Mutating a nanobody against a bacterial phosphotyrosine protein phosphatase I domain

The target is a bacterial phosphotyrosine protein phosphatase I domain-containing protein, possibly just one domain of it: MKRKFLFVCSQNKWRSPTAEQIFSERTDIDVSSAGTNNDAENPLDTEQVEWADVIVAMERQHRTKIQQRFKTAINGKKIVVLGIPDNYRFMDSDLIRLLKEKMRRHFPN

The starting binder is a nanobody, numbered sequentially along its chain: QVQLQESGGGLVQAGGSLRLSCAASGTTFDLKYQGWYRQAPGKEREFVATIFRKGIIFYADSVKGRFTISRDNAKNTVYLQMNSLKPEDTAVYYCAVRVRSYGSSYSTRIYWGQGTQVTVSS

Computed backbone of the complex, before any changes:
């Protein structure tokens, strides 16, 4: 059974889809990404929160929004905050390096 | 489940132009984004351009101002207009689409085309 990782930022344009793209090459996990804002490319909803085993927020504000908006669905779920600021575009090489570094300890292998 | 067919590659002199096409077919899918990657011999595959479902576009720095991604949603086709080509642009160009899996899964999958060769002679 593969662990399900959901990467979350505000707009789902830069940080979270980069994480989704680069980590989708792993064979030991399932990945998706979403945004906390209603106008995000893929807005986060209850079903996605329920689907995830691990929610990976780029910043503390994303975790706060998730906890406030999805109280029941997030009960008992692991939420990781990477602390990656909104300074990077999609597939930026520095963002890729930072994501790989910060996620190393959170993968099952 | 999703099949991608690239076309439009070929041999062109430096400074020239090519237009790549990528037609997607298969079962119903929930598209997240579509894009182009390239791989030169002995190098890792690198990002070139992407267009997200809602229309935002990103380019790699190496191609900004020379390449334009566009799409025709009615045909499920994405295009890459490549102008001012350089020998360094020589690579196999791959189309990619990221879709959400059907059913109760919210995981996403990336599908790759077979690639089309672009060769830019000096």

Every structure and outcome here is computed, so each verdict reflects a predicted interface rather than an assay.

Once I56F is introduced in CDR2, the nanobody becomes a tighter binder in the prediction. The isoleucine touches only the target's K13, whereas the phenylalanine also reaches W14, probably giving that tryptophan a broad aromatic partner. The binder's nearby F58 shifts its contact from target K13 to R89. I56F is carried forward, making this the best design so far.

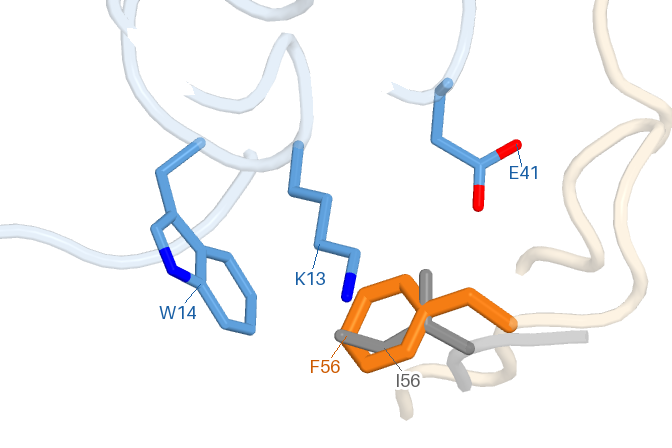
I56F is shown with target K13, W14 and E41, with the old side chain gray, the new one orange and target residues blue. Here and below, any dashes link polar atoms that lie close in one sampled model; a bond that most other predictions lack is treated as absent in the text.

The F58L variant, also in CDR2, is predicted to lose affinity. Leucine still meets the target's W14 and F90 but no longer R89, while binder F52 lets go of target F90 and binder Y37 loses its hydrogen bond to target Q21. A flat ring seems to cover this aromatic patch better, and F58 stays.

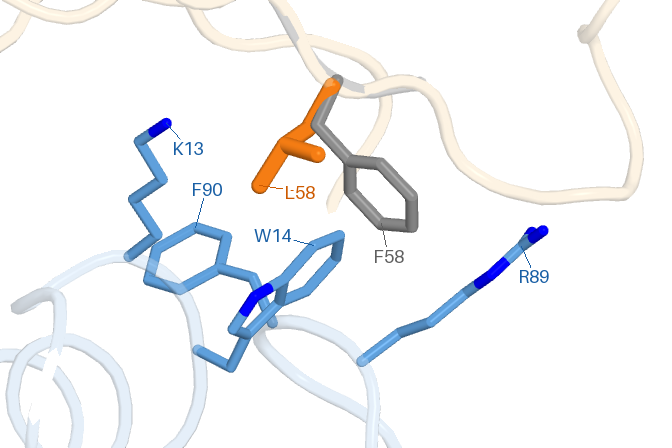
F58L is shown with target K13, W14, R89 and F90.

Introduced into the best design so far, S105A produces no net change in modelled binding. Serine and alanine at this CDR3 position both merely graze the target's W51, so the hydroxyl apparently contributes little. The mutation is not kept.

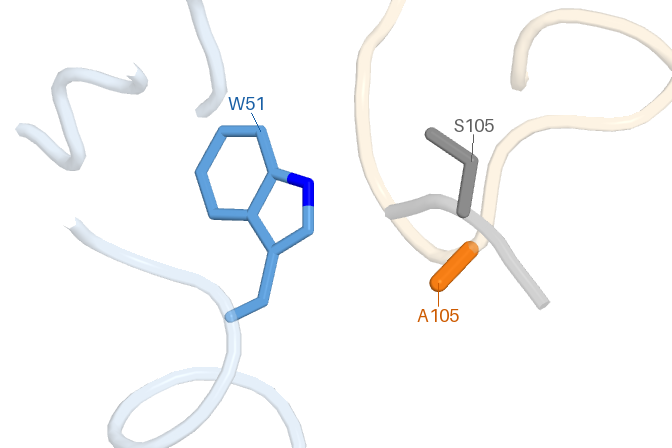
S105A is shown beside target W51.

The F52L change in CDR2 is neutral for predicted binding. Phenylalanine lies against the target's K13, P17, E41 and F90, and leucine holds on to only K13 and E41. Some hydrogen bonds elsewhere disappear too, including that from binder Y33 to target Q21, so the contacts do not readily explain the tolerance. F52 stays.

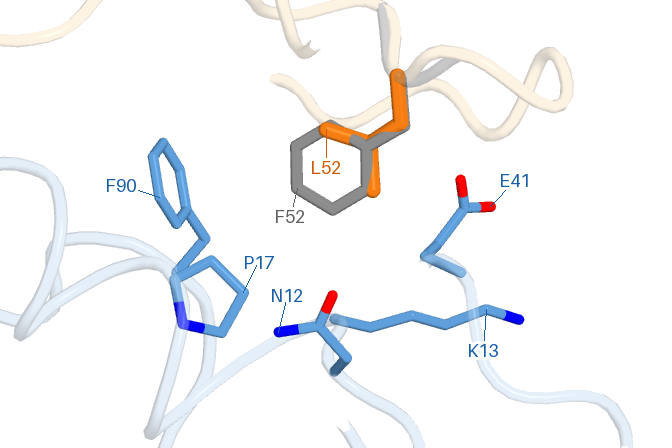
F52L is shown among target N12, K13, P17, E41 and F90.

Computed binding, given K32S in CDR1, stays level. The lysine forms a salt bridge with the target's E20, hydrogen bonds to the backbone of S33 and touches N42, while serine makes no lasting contact. The binder's R98 now forms a salt bridge with target E20, which may compensate. The lysine is retained.

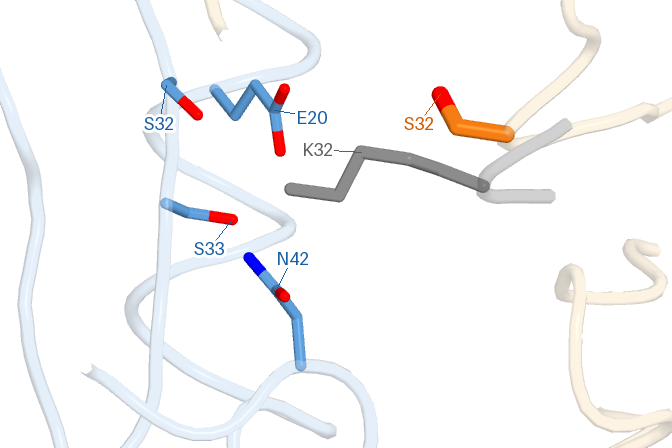
K32S is shown with target E20, S32, S33 and N42.

If the binder takes on F56R, its engagement with the target is expected to be impaired. Arginine keeps the contact with target K13 and adds a salt bridge to E41, but gives up W14, and binder F58 loses touch with target R89. The charge pair apparently cannot replace a ring against the tryptophan, so F56 stays.

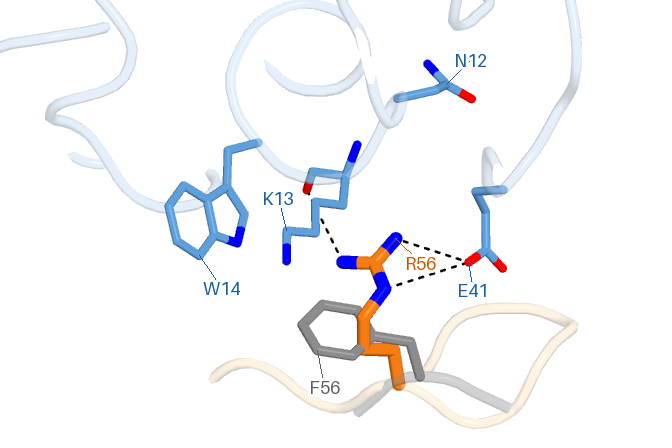
F56R is shown with target N12, K13, W14 and E41.

Once F52V is introduced, the nanobody becomes a much weaker binder in the model. Of the target residues that phenylalanine touches, valine reaches only E41, losing K13 as well as P17 and F90. Since leucine is tolerated, the position probably needs reach more than aromaticity, and valine is too short. It is discarded.

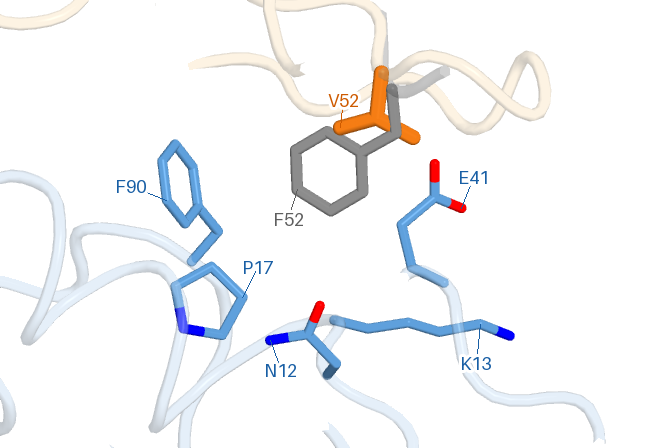
F52V is shown among target N12, K13, P17, E41 and F90.

The Y106S variant, in CDR3, is predicted to match the affinity of the best design so far. Tyrosine rests against the target's E47, Q48 and W51. Serine still touches Q48 and W51, and adds hydrogen bonds to the backbone of E47 and Q48. The main-chain hydrogen bond to target S32 survives, suggesting that the ring is dispensable, but the mutation is not adopted.

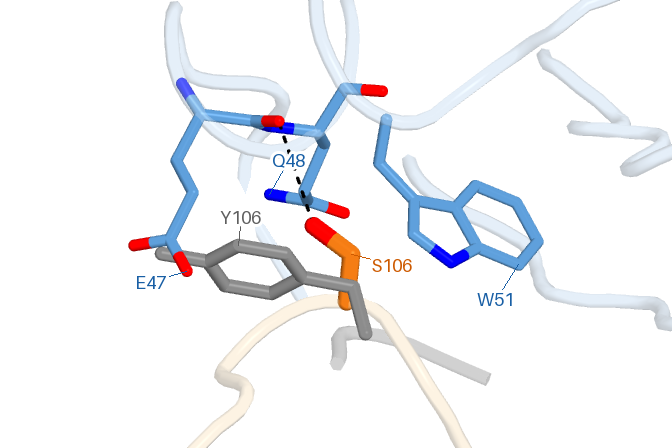
Y106S is shown with target E47, Q48 and W51.

Introduced into the best design so far, F56V produces a loss in predicted binding. Valine touches the target's K13 but falls short of W14, and binder F58 regains its contact with K13. This resembles the starting arrangement with isoleucine, again pointing to the value of reaching the tryptophan. The valine is dropped.

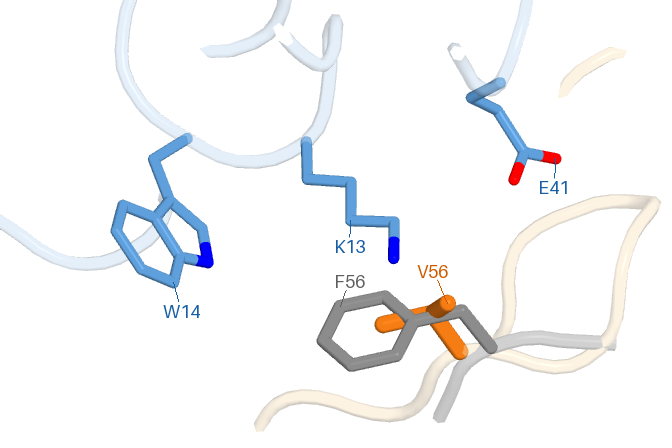
F56V is shown with target K13, W14 and E41.

The K54V change in CDR2 severely hurts modelled binding. Valine preserves both the contact with target E41 and the main-chain hydrogen bond to it, but loses lysine's hydrogen bond to the backbone of target A40. A short, nonpolar side chain offers neither a donor for that carbonyl nor a positive charge beside this acidic loop, which may explain the cost. K54 stays.

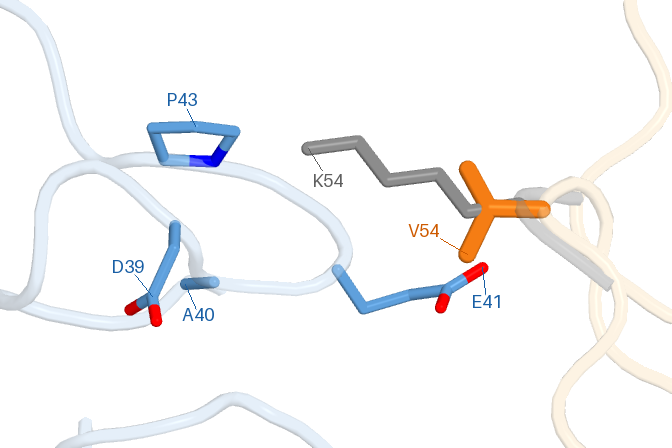
K54V is shown beside target D39, A40, E41 and P43.

Predicted binding, given Y106M, stays level. Methionine lies against the target's E47, Q48 and W51 as tyrosine does, and the main-chain hydrogen bond to target S32 persists. With such different side chains tolerated, the backbone may matter most here. Y106 remains.

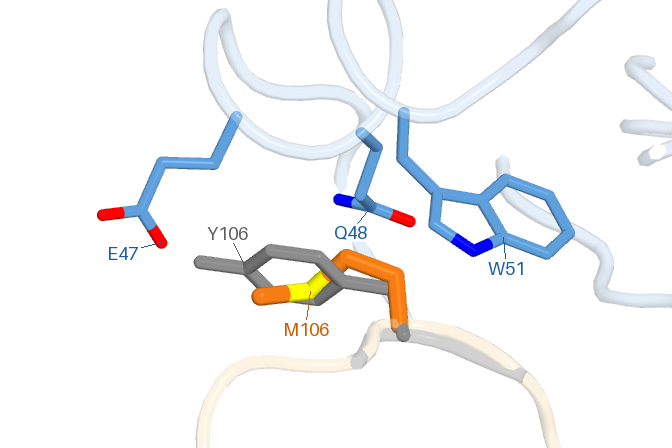
Y106M is shown with target E47, Q48 and W51.

If the binder takes on F56L, its modelled engagement with the target is impaired. Leucine contacts target K13 but misses W14, just as isoleucine, valine and arginine do. Being hydrophobic seems insufficient at this position, and the phenylalanine is kept.

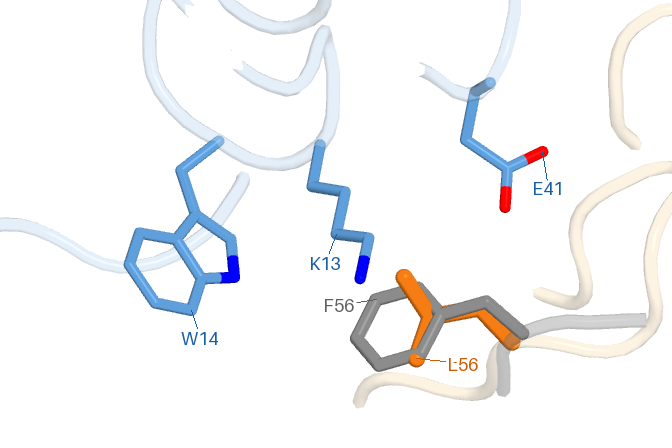
F56L is shown with target K13, W14 and E41.

Once Y33W is introduced in CDR1, the nanobody is predicted to become a far weaker binder. Tyrosine hydrogen bonds to the target's Q21, whereas tryptophan only leans against it. That bond also vanishes in the neutral F52L and K32S variants, so its loss is unlikely to be the whole story, and the bulkier ring may fit poorly. Y33 stays.

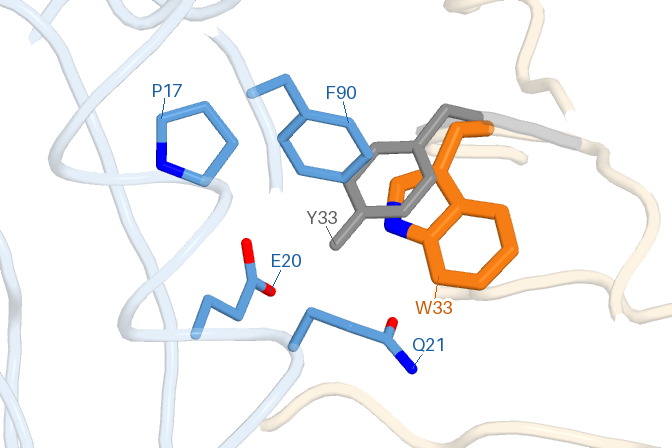
Y33W is shown with target P17, E20, Q21 and F90.

The K54N variant is expected to lose a great deal of affinity. Asparagine touches and hydrogen bonds to the target's E41, but the bond to the backbone of A40 is gone, as is the one from the binder's main chain to E41. Polarity alone appears inadequate, since asparagine, like valine, lacks lysine's length and charge. It is not kept.

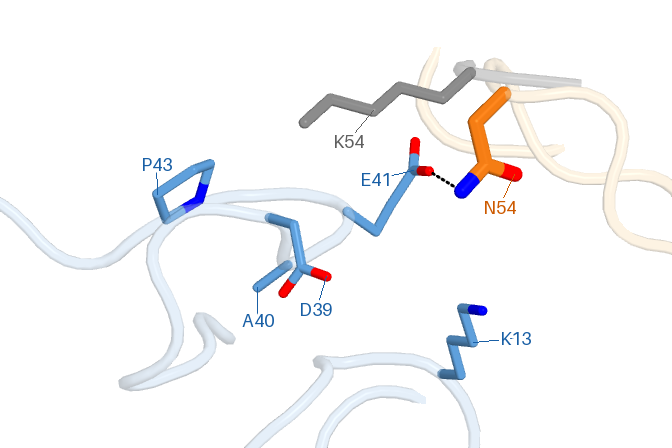
K54N is shown beside target K13, D39, A40, E41 and P43.

Introduced into the best design so far, F58Y produces no net change in computed binding. Tyrosine covers the target's W14, R89 and F90 just as phenylalanine does, and its hydroxyl gains no hydrogen bond. Set against the leucine result, this suggests that the ring is what counts. F58 remains.

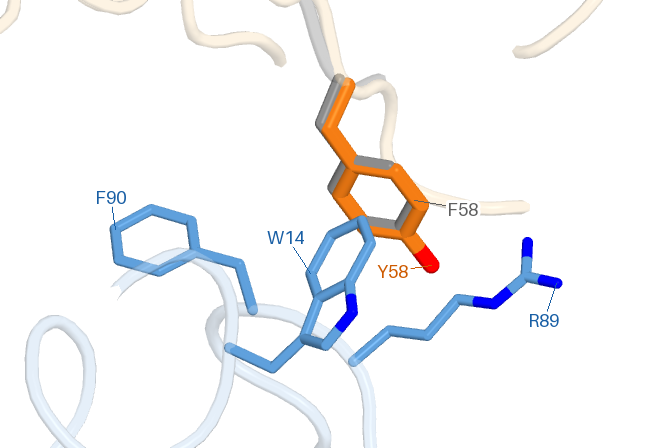
F58Y is shown with target W14, R89 and F90.

The K54R change is neutral for predicted binding. Arginine reproduces lysine's hydrogen bond to the backbone of target A40 and its interactions with E41. The likely requirement is a long, positively charged donor, though these variants cannot separate length from charge. The lysine is left in place.

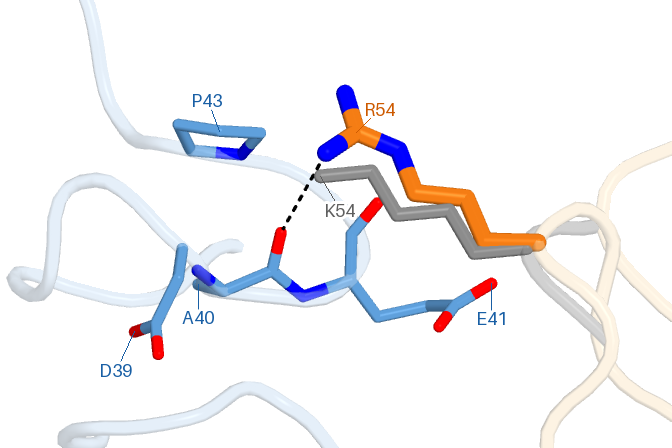
K54R is shown beside target D39, A40, E41 and P43.

Predicted binding, given R98L in CDR3, rises sharply. Arginine lies against the target's E20 and hydrogen bonds to Q21 and S24, while leucine keeps only the E20 contact. However, binder I110 now settles against target Q21 and E25, and its backbone hydrogen bonds to S24. The smaller side chain plausibly lets the loop close onto this helix, outweighing the hydrogen bonds lost here and elsewhere. R98L is carried forward.

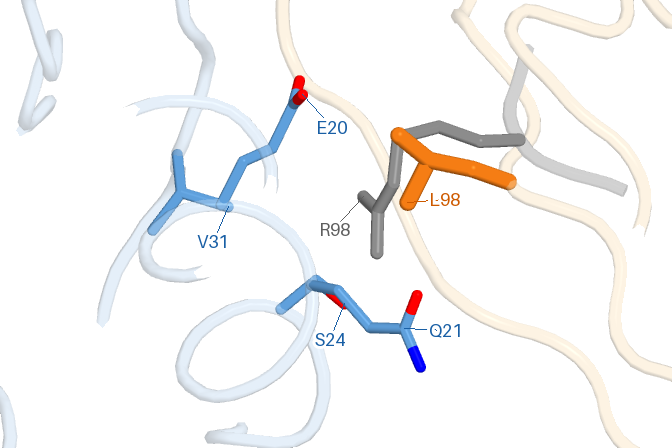
R98L is shown with target E20, Q21, S24 and V31.

The best design overall combines I56F and R98L, and is predicted to bind far better than the starting nanobody, with a confidently modelled interface: QVQLQESGGGLVQAGGSLRLSCAASGTTFDLKYQGWYRQAPGKEREFVATIFRKGFIFYADSVKGRFTISRDNAKNTVYLQMNSLKPEDTAVYYCAVLVRSYGSSYSTRIYWGQGTQVTVSS

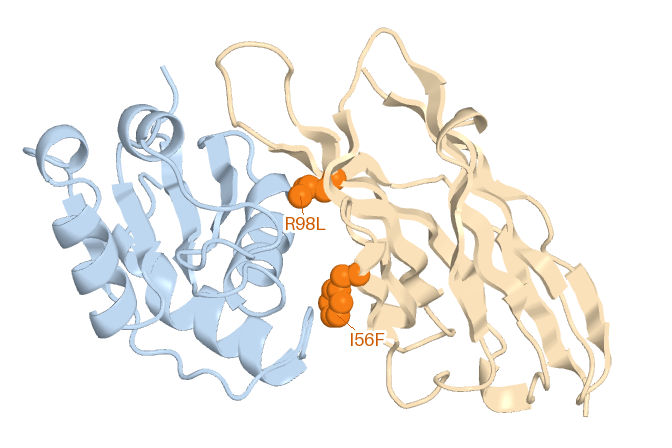
The whole final complex has the target in pale blue, the binder in pale orange and the side chains that differ from the start as orange spheres.

Against the target's K13, W14, R89 and F90, the predictions favor aromatic rings: phenylalanine at binder position 56, and phenylalanine or tyrosine at 58. They disfavor aliphatic replacements at either position, and arginine at 56 despite its salt bridge. Binder position 52 accepts phenylalanine or leucine but not valine. Beside the target's A40 and E41, binder position 54 does best with lysine or arginine, and valine and asparagine are to be avoided.

Along the target helix bearing E20, Q21, S24 and E25, the predictions favor tyrosine over tryptophan at binder position 33, and leucine over arginine at 98, which appears to make room for binder I110. The binder's F47 and T50 also meet target F90, and its T108 hydrogen bonds to target E20 and V31, although none of these was varied. Binder positions 32, 105 and 106 tolerate the substitutions tried. Above all, the modelled interface rewards side chains that fit, with rings against the aromatic patch and a long basic residue at the acidic loop.